The target is bacterial 4-oxalocrotonate tautomerase.

Target sequence: MPITVTTPRGELTEVGERTILPALTEALIAASGATGNAFFTRIVGGTVHVLDPSAVYAGGVNRPVVMVELKLPNIGLPDAASRAAFIAAATDIVDACAVEGHDREDTWVNILNAPDGGWGIGGVAYTGEALIAAVGAAAQLADAR

Starting binder sequence: DDDDDSDEDLALFIRILKRIASRLNLKDAEGRRRFVLSSYSTFISNFGDDDDDDDAEARAAFSRLAAALANQ

Folding the sequences together gives this model.
């Protein structure tokens, strides 16, 4: 489940740039009710794209915006409350990682769900049912210890 | 200045974890425990080093986090 952060250089602090993806990962796992699930955790990934500030635009104007994109399978964050909670948490995380004076309105968070069967891992196309089964199996292995 | 970088990483991550817990309403005591353990493992994997002193500071900070979340 890729988490992509795109930011102009200088909008996040140095510590913020190295902290933001570990933090967003914890937020996604917690929002998904999957804390401690080894399978779910293993498939959460992400990248930070630090761009030349001249490459970042909003309203057709060269100015800073921090963009967070979350790609999920069809069954990921299925209700509006869980989506809203992740968006609020992700925006708070960017605020904490950003330089002083970063405008909260200049943090954009988008959630994109793949269609059923459109979730590829290691050459396997997962359905929502197959992903639920894999997460459930990993949870039972943790309980068996 | 490794100690300074480690303190910044820890302080920021703890502050963020409190915000995550608030937004996601972790009311279940077991859920809070798992969240703290998962977050500690994540912190050590990304910001821990071979120096055991840094790990001890992180354990103390995460123990305080666990206590703070229990009071919600």

The structures here are predictions, and every binding outcome is computed from them rather than measured.

## Variant 1

What does p.Phe13Glu + p.Ile16Phe do in the binder's first helix?

Result: It ranks far lower than the starting baseline, with no reliable pose. Binder Phe13 originally rests on target Pro22 and Ala23, and binder Ile16 on target Ala23, Ile93 and Ala96. This nonpolar patch may reject the charge, the added bulk or both.

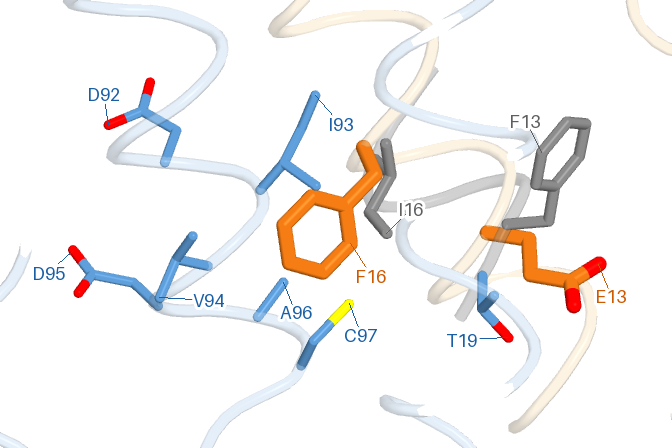
Binder p.Phe13Glu + p.Ile16Phe, overlaid on the earlier pose near target Thr19, Ile93 and Ala96, with old side chains gray, new ones orange and target residues blue. Throughout, dashed lines are the polar contacts of just the one model drawn; the text follows the consensus of the predictions, so the two can differ.

## Variant 2

How does p.Leu24Phe + p.Phe35Glu fare?

Result: It underperforms badly in silico, and its placement is uncertain. In the baseline, binder Leu24 covers target Ala30, Ala31 and Ala85, while Phe35 in the binder's second helix also meets Ala30. These alanines offer a carboxylate no partner, and a rigid ring may fit poorly where leucine sat.

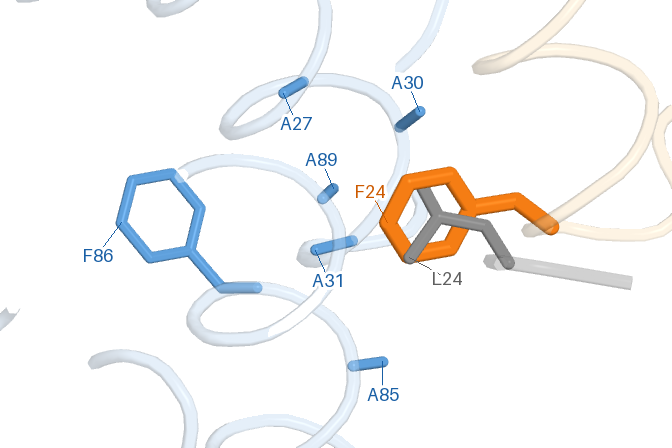
Binder p.Leu24Phe near target Ala30, Ala31 and Ala85.

## Variant 3

What follows from p.Arg34Ala + p.Ser39Gly in the second helix?

Result: The pair ranks higher and becomes the baseline. Binder Arg34 had leaned on target Thr35, and binder Ser39 had hydrogen-bonded to target Glu26; their replacements only graze those partners. The contacts do not explain the gain.

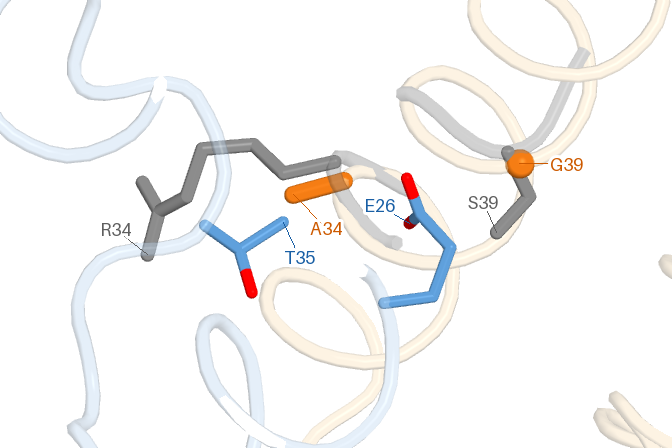
Binder p.Arg34Ala + p.Ser39Gly with target Glu26 and Thr35.

## Variant 4

What is the effect of p.Asp9Ala + p.Leu24Gly?

Result: It is expected to reduce affinity. Binder position 9 gives up its salt bridge to target Arg18, and binder Gly24 leaves the alanine patch uncovered. Binder Ile20 also loses target Ile93, though it gains Glu26. Lost nonpolar packing is a plausible cause, and glycine may loosen the helix.

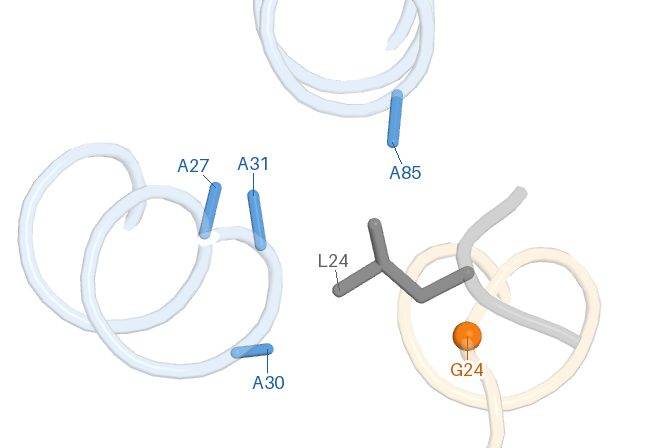
Binder p.Leu24Gly beside target Ala30, Ala31 and Ala85.

## Variant 5

Where does p.Asp7Ala + p.Asp9Ile + p.Arg19Lys + p.Asp28Ser rank?

Result: About level with the baseline, which stays. Binder Ile9 trades the salt bridge for packing on target Val15, and binder Lys19 touches target Asp92 as arginine did. Binder positions 7 and 28 remain off the interface. The salt bridge from position 9 appears replaceable.

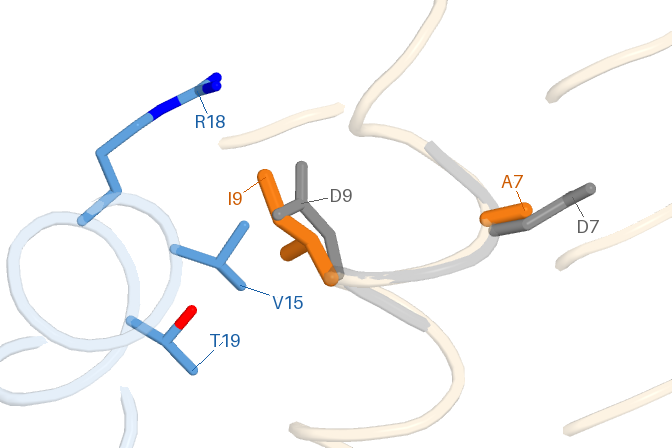
Binder p.Asp7Ala + p.Asp9Ile with target Val15, Arg18 and Thr19.

## Variant 6

Does p.Gly31Gln + p.Gly39Ser alter the prediction?

Result: The rank hardly moves, so neither mutation is kept. Binder Ser39 restores its hydrogen bond to target Glu26, while binder Leu17 loses contact with that glutamate and binder Gln31 finds no lasting partner. The bond seems to bring little net benefit.

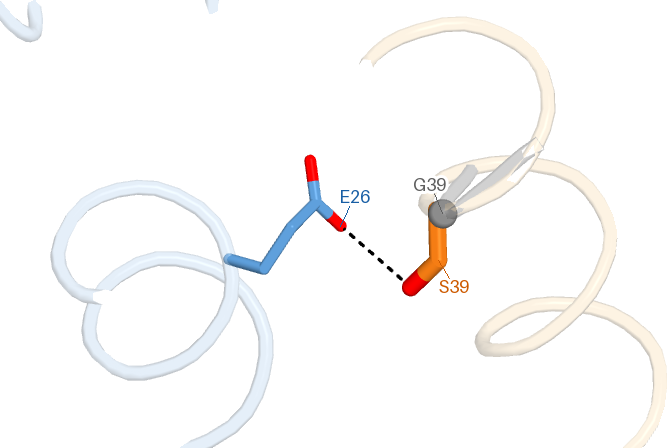
Binder p.Gly39Ser next to target Glu26.

## Variant 7

What happens with p.Glu8Lys + p.Leu17Ile + p.Arg23Glu + p.Leu24Ile?

Result: The variant ranks much worse and has no trustworthy pose. Binder Arg23 had formed a salt bridge with target Asp92, so glutamate could turn attraction into repulsion, even with target Arg104 nearby. The isoleucines also reshape binder side chains that met target Glu26 and the alanine patch, and binder Lys8 puts positive charge near target Arg18. Any of these could contribute.

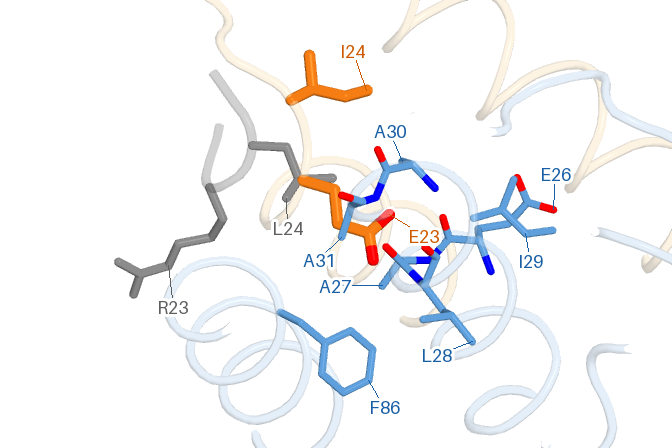
Binder p.Arg23Glu + p.Leu24Ile, overlaid on the earlier pose near target Ala27, Ala30 and Ala31.

## Variant 8

How does p.Arg23Glu + p.Leu24Phe + p.Gly39Asn + p.Asn46Lys compare?

Result: It is expected to hurt severely, and no dependable pose emerges. In the baseline, binder Gly39 skims target Glu26 and binder Asn46 touches target Pro22. The charge reversal at binder position 23 and the ring at 24 each recur from earlier large losses, making them suspects, though neither is tested alone.

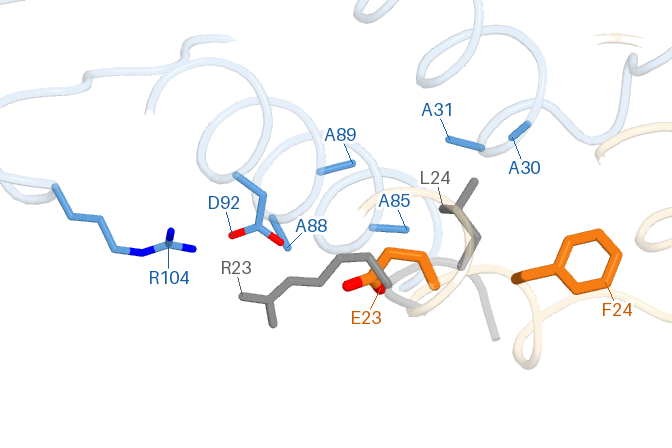
Binder p.Arg23Glu + p.Leu24Phe with target Ala30, Ala85, Asp92 and Arg104.

## Variant 9

What comes of p.Asp5Gln + p.Ile20Arg?

Result: It ranks far below the baseline, with its position on the target unresolved. Binder Asp5 had paired with target Arg18, and binder Ile20 had nestled against target Ala27 and Ile93. Burying arginine there is probably costly, and neutral glutamine cannot keep the salt bridge.

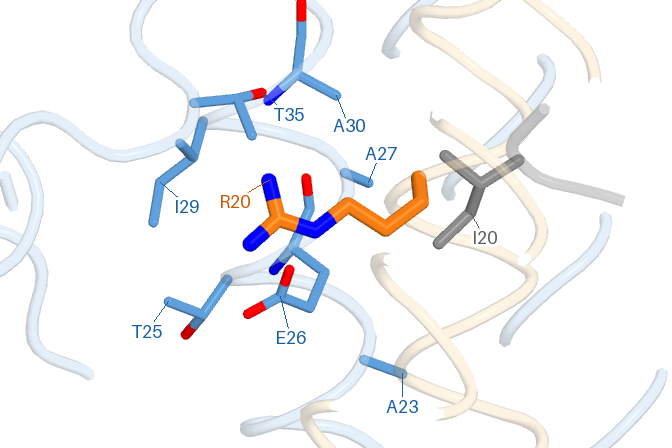
Binder p.Ile20Arg, overlaid on the earlier pose near target Ala23, Glu26 and Ala27.

## Variant 10

What does p.Asp9Ile + p.Ile20Leu + p.Ala21Pro + p.Gly31Gln do?

Result: It outperforms the baseline in silico, and all four mutations carry forward. Binder Leu20 keeps target Ala27 and Ile93 and adds Ala89. Binder Ile9 lies against target Arg18 in place of the salt bridge, and binder Leu24 shifts from target Ala30 to Ala27. Binder Pro21 and Gln31 make no stable target contact. Since Ile9 and Gln31 appeared in neutral variants, a better fit by Leu20 is an attractive explanation, but it is not isolated.

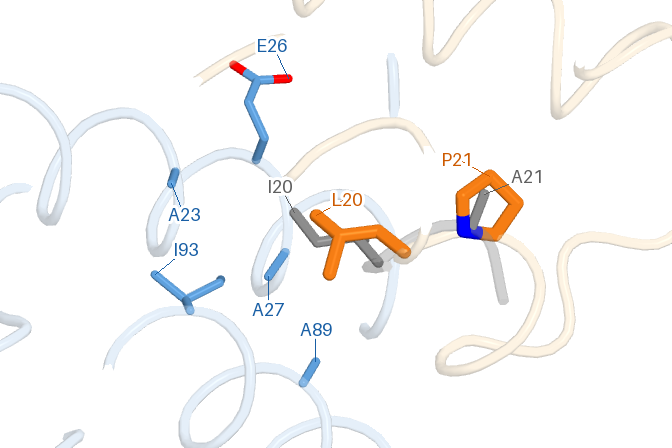
Binder p.Ile20Leu + p.Ala21Pro with target Ala27, Ala89 and Ile93.

## Variant 11

Does p.Asn25Gly + p.Ser45Arg make a difference?

Result: It ranks about the same and is not adopted. Binder position 25, in a loop, stays clear of the target, and Arg45 in the binder's second helix only brushes target Thr41. Both seem too peripheral to matter much.

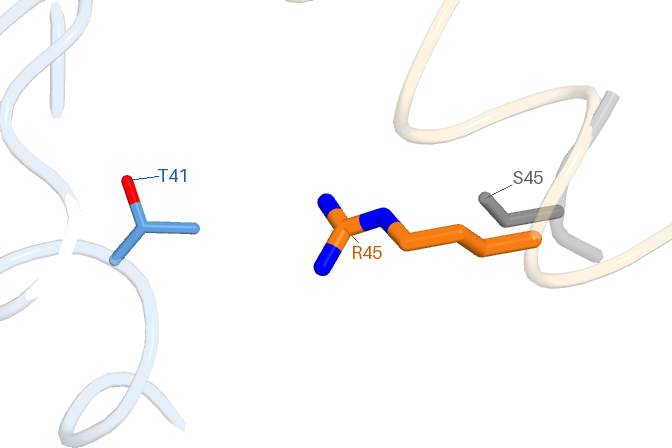
Binder p.Ser45Arg near target Thr41.

## Variant 12

How does p.Phe13Ala + p.Arg19Lys + p.Ala34Ile + p.Phe47Ile perform?

Result: It is expected to reduce affinity sharply. Binder Phe13 had spanned target Thr19, Pro22 and Ala23, whereas alanine scarcely reaches Thr19. Binder Ile47 loses target Pro22, and binder Lys19 loses a faint contact with target Asp92. Binder Ile34 gains packing on target Thr35, evidently without compensating. Aromatic rings stack well on proline, so removing both from Pro22 probably matters.

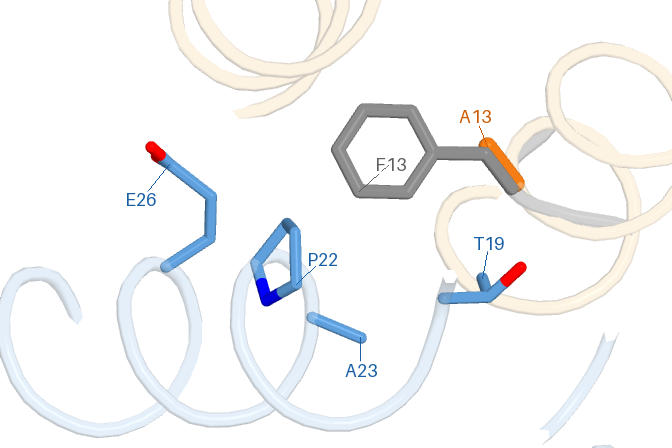
Binder p.Phe13Ala with target Thr19, Pro22 and Ala23.

## Variant 13

What is predicted for p.Asp3Gly + p.Ile9Trp + p.Arg15Phe + p.Leu26Phe?

Result: A lower rank than the baseline. Binder Trp9 adds target Val15 to its contact with Arg18, binder Phe15 settles on target Ala96, and binder Phe26 keeps target Ala30; binder Gly3 stays away. However, binder Leu24 loses target Ala27 and Ala89, and binder Phe47 loses target Pro22. Bulk at the edges may disturb more valuable packing.

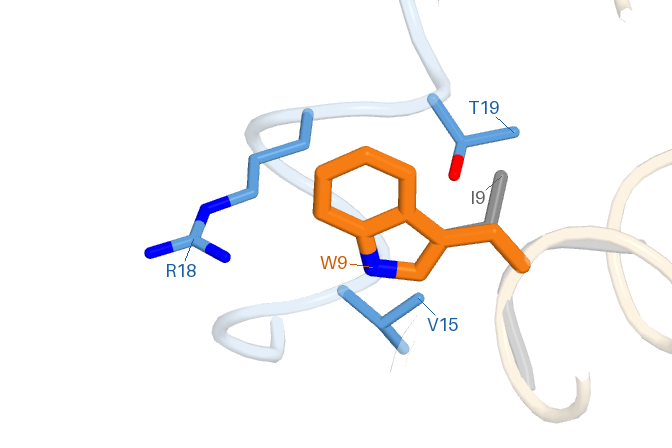
Binder p.Ile9Trp with target Val15, Arg18 and Thr19.

## Variant 14

What does p.Asp5Glu + p.Ser41Asp change?

Result: The rank is essentially unchanged, and the baseline stands. Binder Glu5 preserves the salt bridge to target Arg18 and adds some packing against it. Binder position 41 makes no lasting target contact with either side chain.

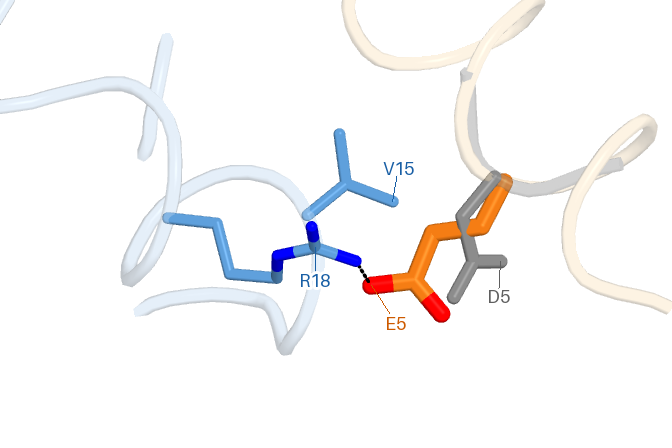
Binder p.Asp5Glu near target Val15 and Arg18.

## Variant 15

And how does p.Asp1Ser + p.Asp5Glu fare?

Result: It is expected neither to help nor to hurt, and is set aside. Binder Glu5 again pairs with target Arg18, while the binder's first residue remains free. Either acid seems to serve at position 5.

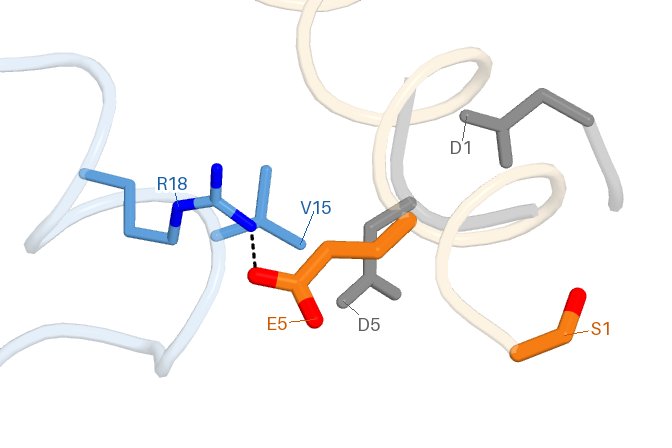
Binder p.Asp1Ser + p.Asp5Glu with target Val15 and Arg18.

## Variant 16

Where does p.Glu8Arg + p.Phe13Tyr + p.Arg19Val + p.Phe35Tyr land?

Result: It underperforms the baseline in silico. Binder Arg8 still touches target Val15, and both tyrosines keep the phenylalanines' partners. Binder Val19 does not reach target Asp92, and binder Leu20 slips off target Ala27. That slip, added polarity on nonpolar surfaces, or positive charge near target Arg18 might explain the loss.

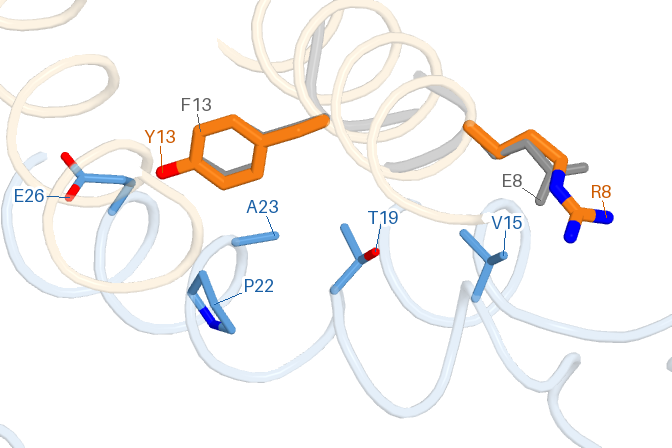
Binder p.Glu8Arg + p.Phe13Tyr with target Val15, Thr19, Pro22 and Ala23.

## Variant 17

What is the outcome of p.Glu8Lys + p.Leu17Asn + p.Arg19Val + p.Leu26Tyr?

Result: It ranks far worse. Binder Asn17 hydrogen-bonds to target Glu26, and binder Tyr26 to target Thr35 and the Ala30 backbone. Binder Lys8 keeps target Val15, while binder Val19 misses target Asp92. Meanwhile, binder Leu20 and Leu24 both lose target Ala27, and binder Ser38 loses its bond to target Glu26. New hydrogen bonds must displace water and apparently do not repay the lost packing.

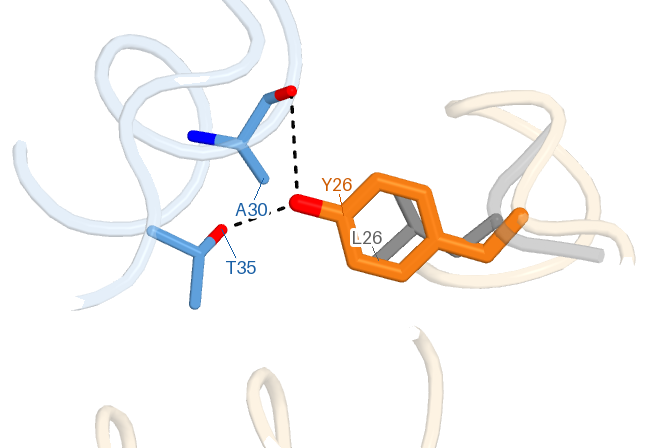
Binder p.Leu26Tyr with target Ala30 and Thr35.

## Variant 18

What does p.Arg19Lys + p.Asp54Ala do?

Result: It ranks alongside the baseline and is not retained. Binder Lys19 drops arginine's marginal contact with target Asp92, and binder loop position 54 stays off the target. That contact looks dispensable, suggesting that the loss in variant 12 came from its other mutations.

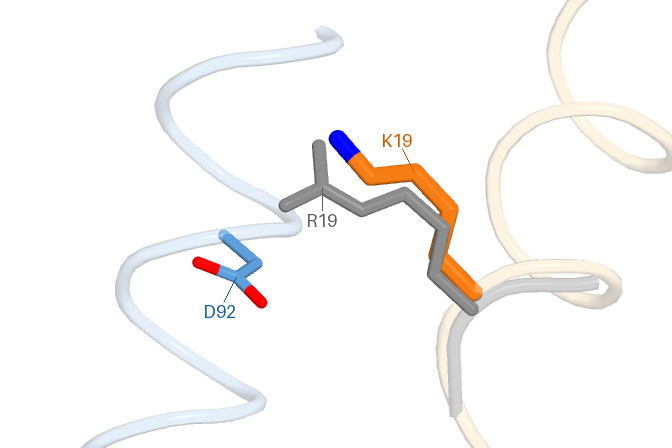
Binder p.Arg19Lys near target Asp92.

## Variant 19

How does p.Leu20Tyr + p.Phe47Tyr compare?

Result: It is expected to hurt greatly. Binder Tyr20 hydrogen-bonds to the backbone of target Ala23 and keeps Ala27 and Ile93, but exchanges Ala89 for Glu26. Binder Leu24 loses target Ala89 too. Binder Tyr47 stays on target Pro22 and bonds to the Arg18 backbone. A large polar ring at position 20 may crowd the interface, though the two effects cannot be separated.

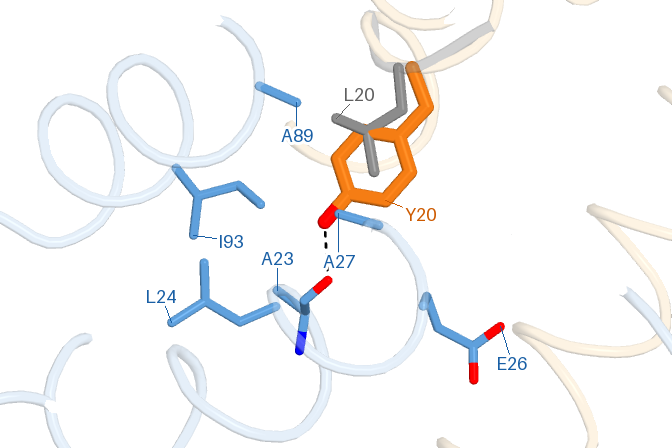
Binder p.Leu20Tyr with target Ala23, Glu26, Ala27, Ala89 and Ile93.

## What the predictions favor

The best design is variant 10, which ranks higher than the start and has a confidently predicted interface. It carries p.Asp9Ile + p.Ile20Leu + p.Ala21Pro + p.Gly31Gln + p.Arg34Ala + p.Ser39Gly.

Final binder sequence: DDDDDSDEILALFIRILKRLPSRLNLKDAEQRRAFVLSGYSTFISNFGDDDDDDDAEARAAFSRLAAALANQ

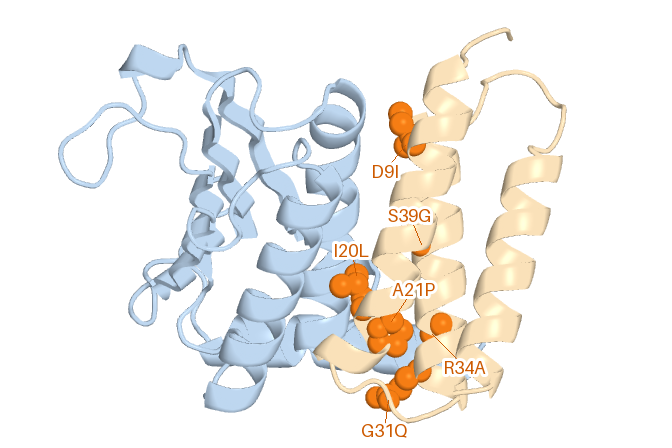
The final complex, with the target pale blue, the binder pale orange and side chains that differ from the start as orange spheres.

The predictions favor a nonpolar binder helix laid across the target's alanine-rich helices. Aliphatic binder residues Leu12, Ile16, Leu20 and Leu24 form its spine, covering target Val15, Ala23, Ala27, Ala31, Ala85, Ala89, Ile93 and Ala96. Phenylalanines at binder positions 13 and 47 suit target Pro22, while binder Leu26 and Phe35 cover target Ala30.

Around this core, the favored design has an acid at binder position 5 for target Arg18 and arginine at 23 for target Asp92. Binder Ser38 and Thr42 supply hydroxyls to target Glu26. Binder position 9 accepts isoleucine, 19 accepts lysine, and 39 accepts glycine or serine.

Because mutations always come in groups, the cautions are inferences. The predictions discourage charge at binder positions 13, 20 and 35, large rings at 16, 20 and 24, shrinking 13 or 24, and reversing the charge at 8 or 23. Above all, they disfavor gaining hydrogen bonds or edge contacts at the expense of close packing on target Pro22, Ala27 and Ala89.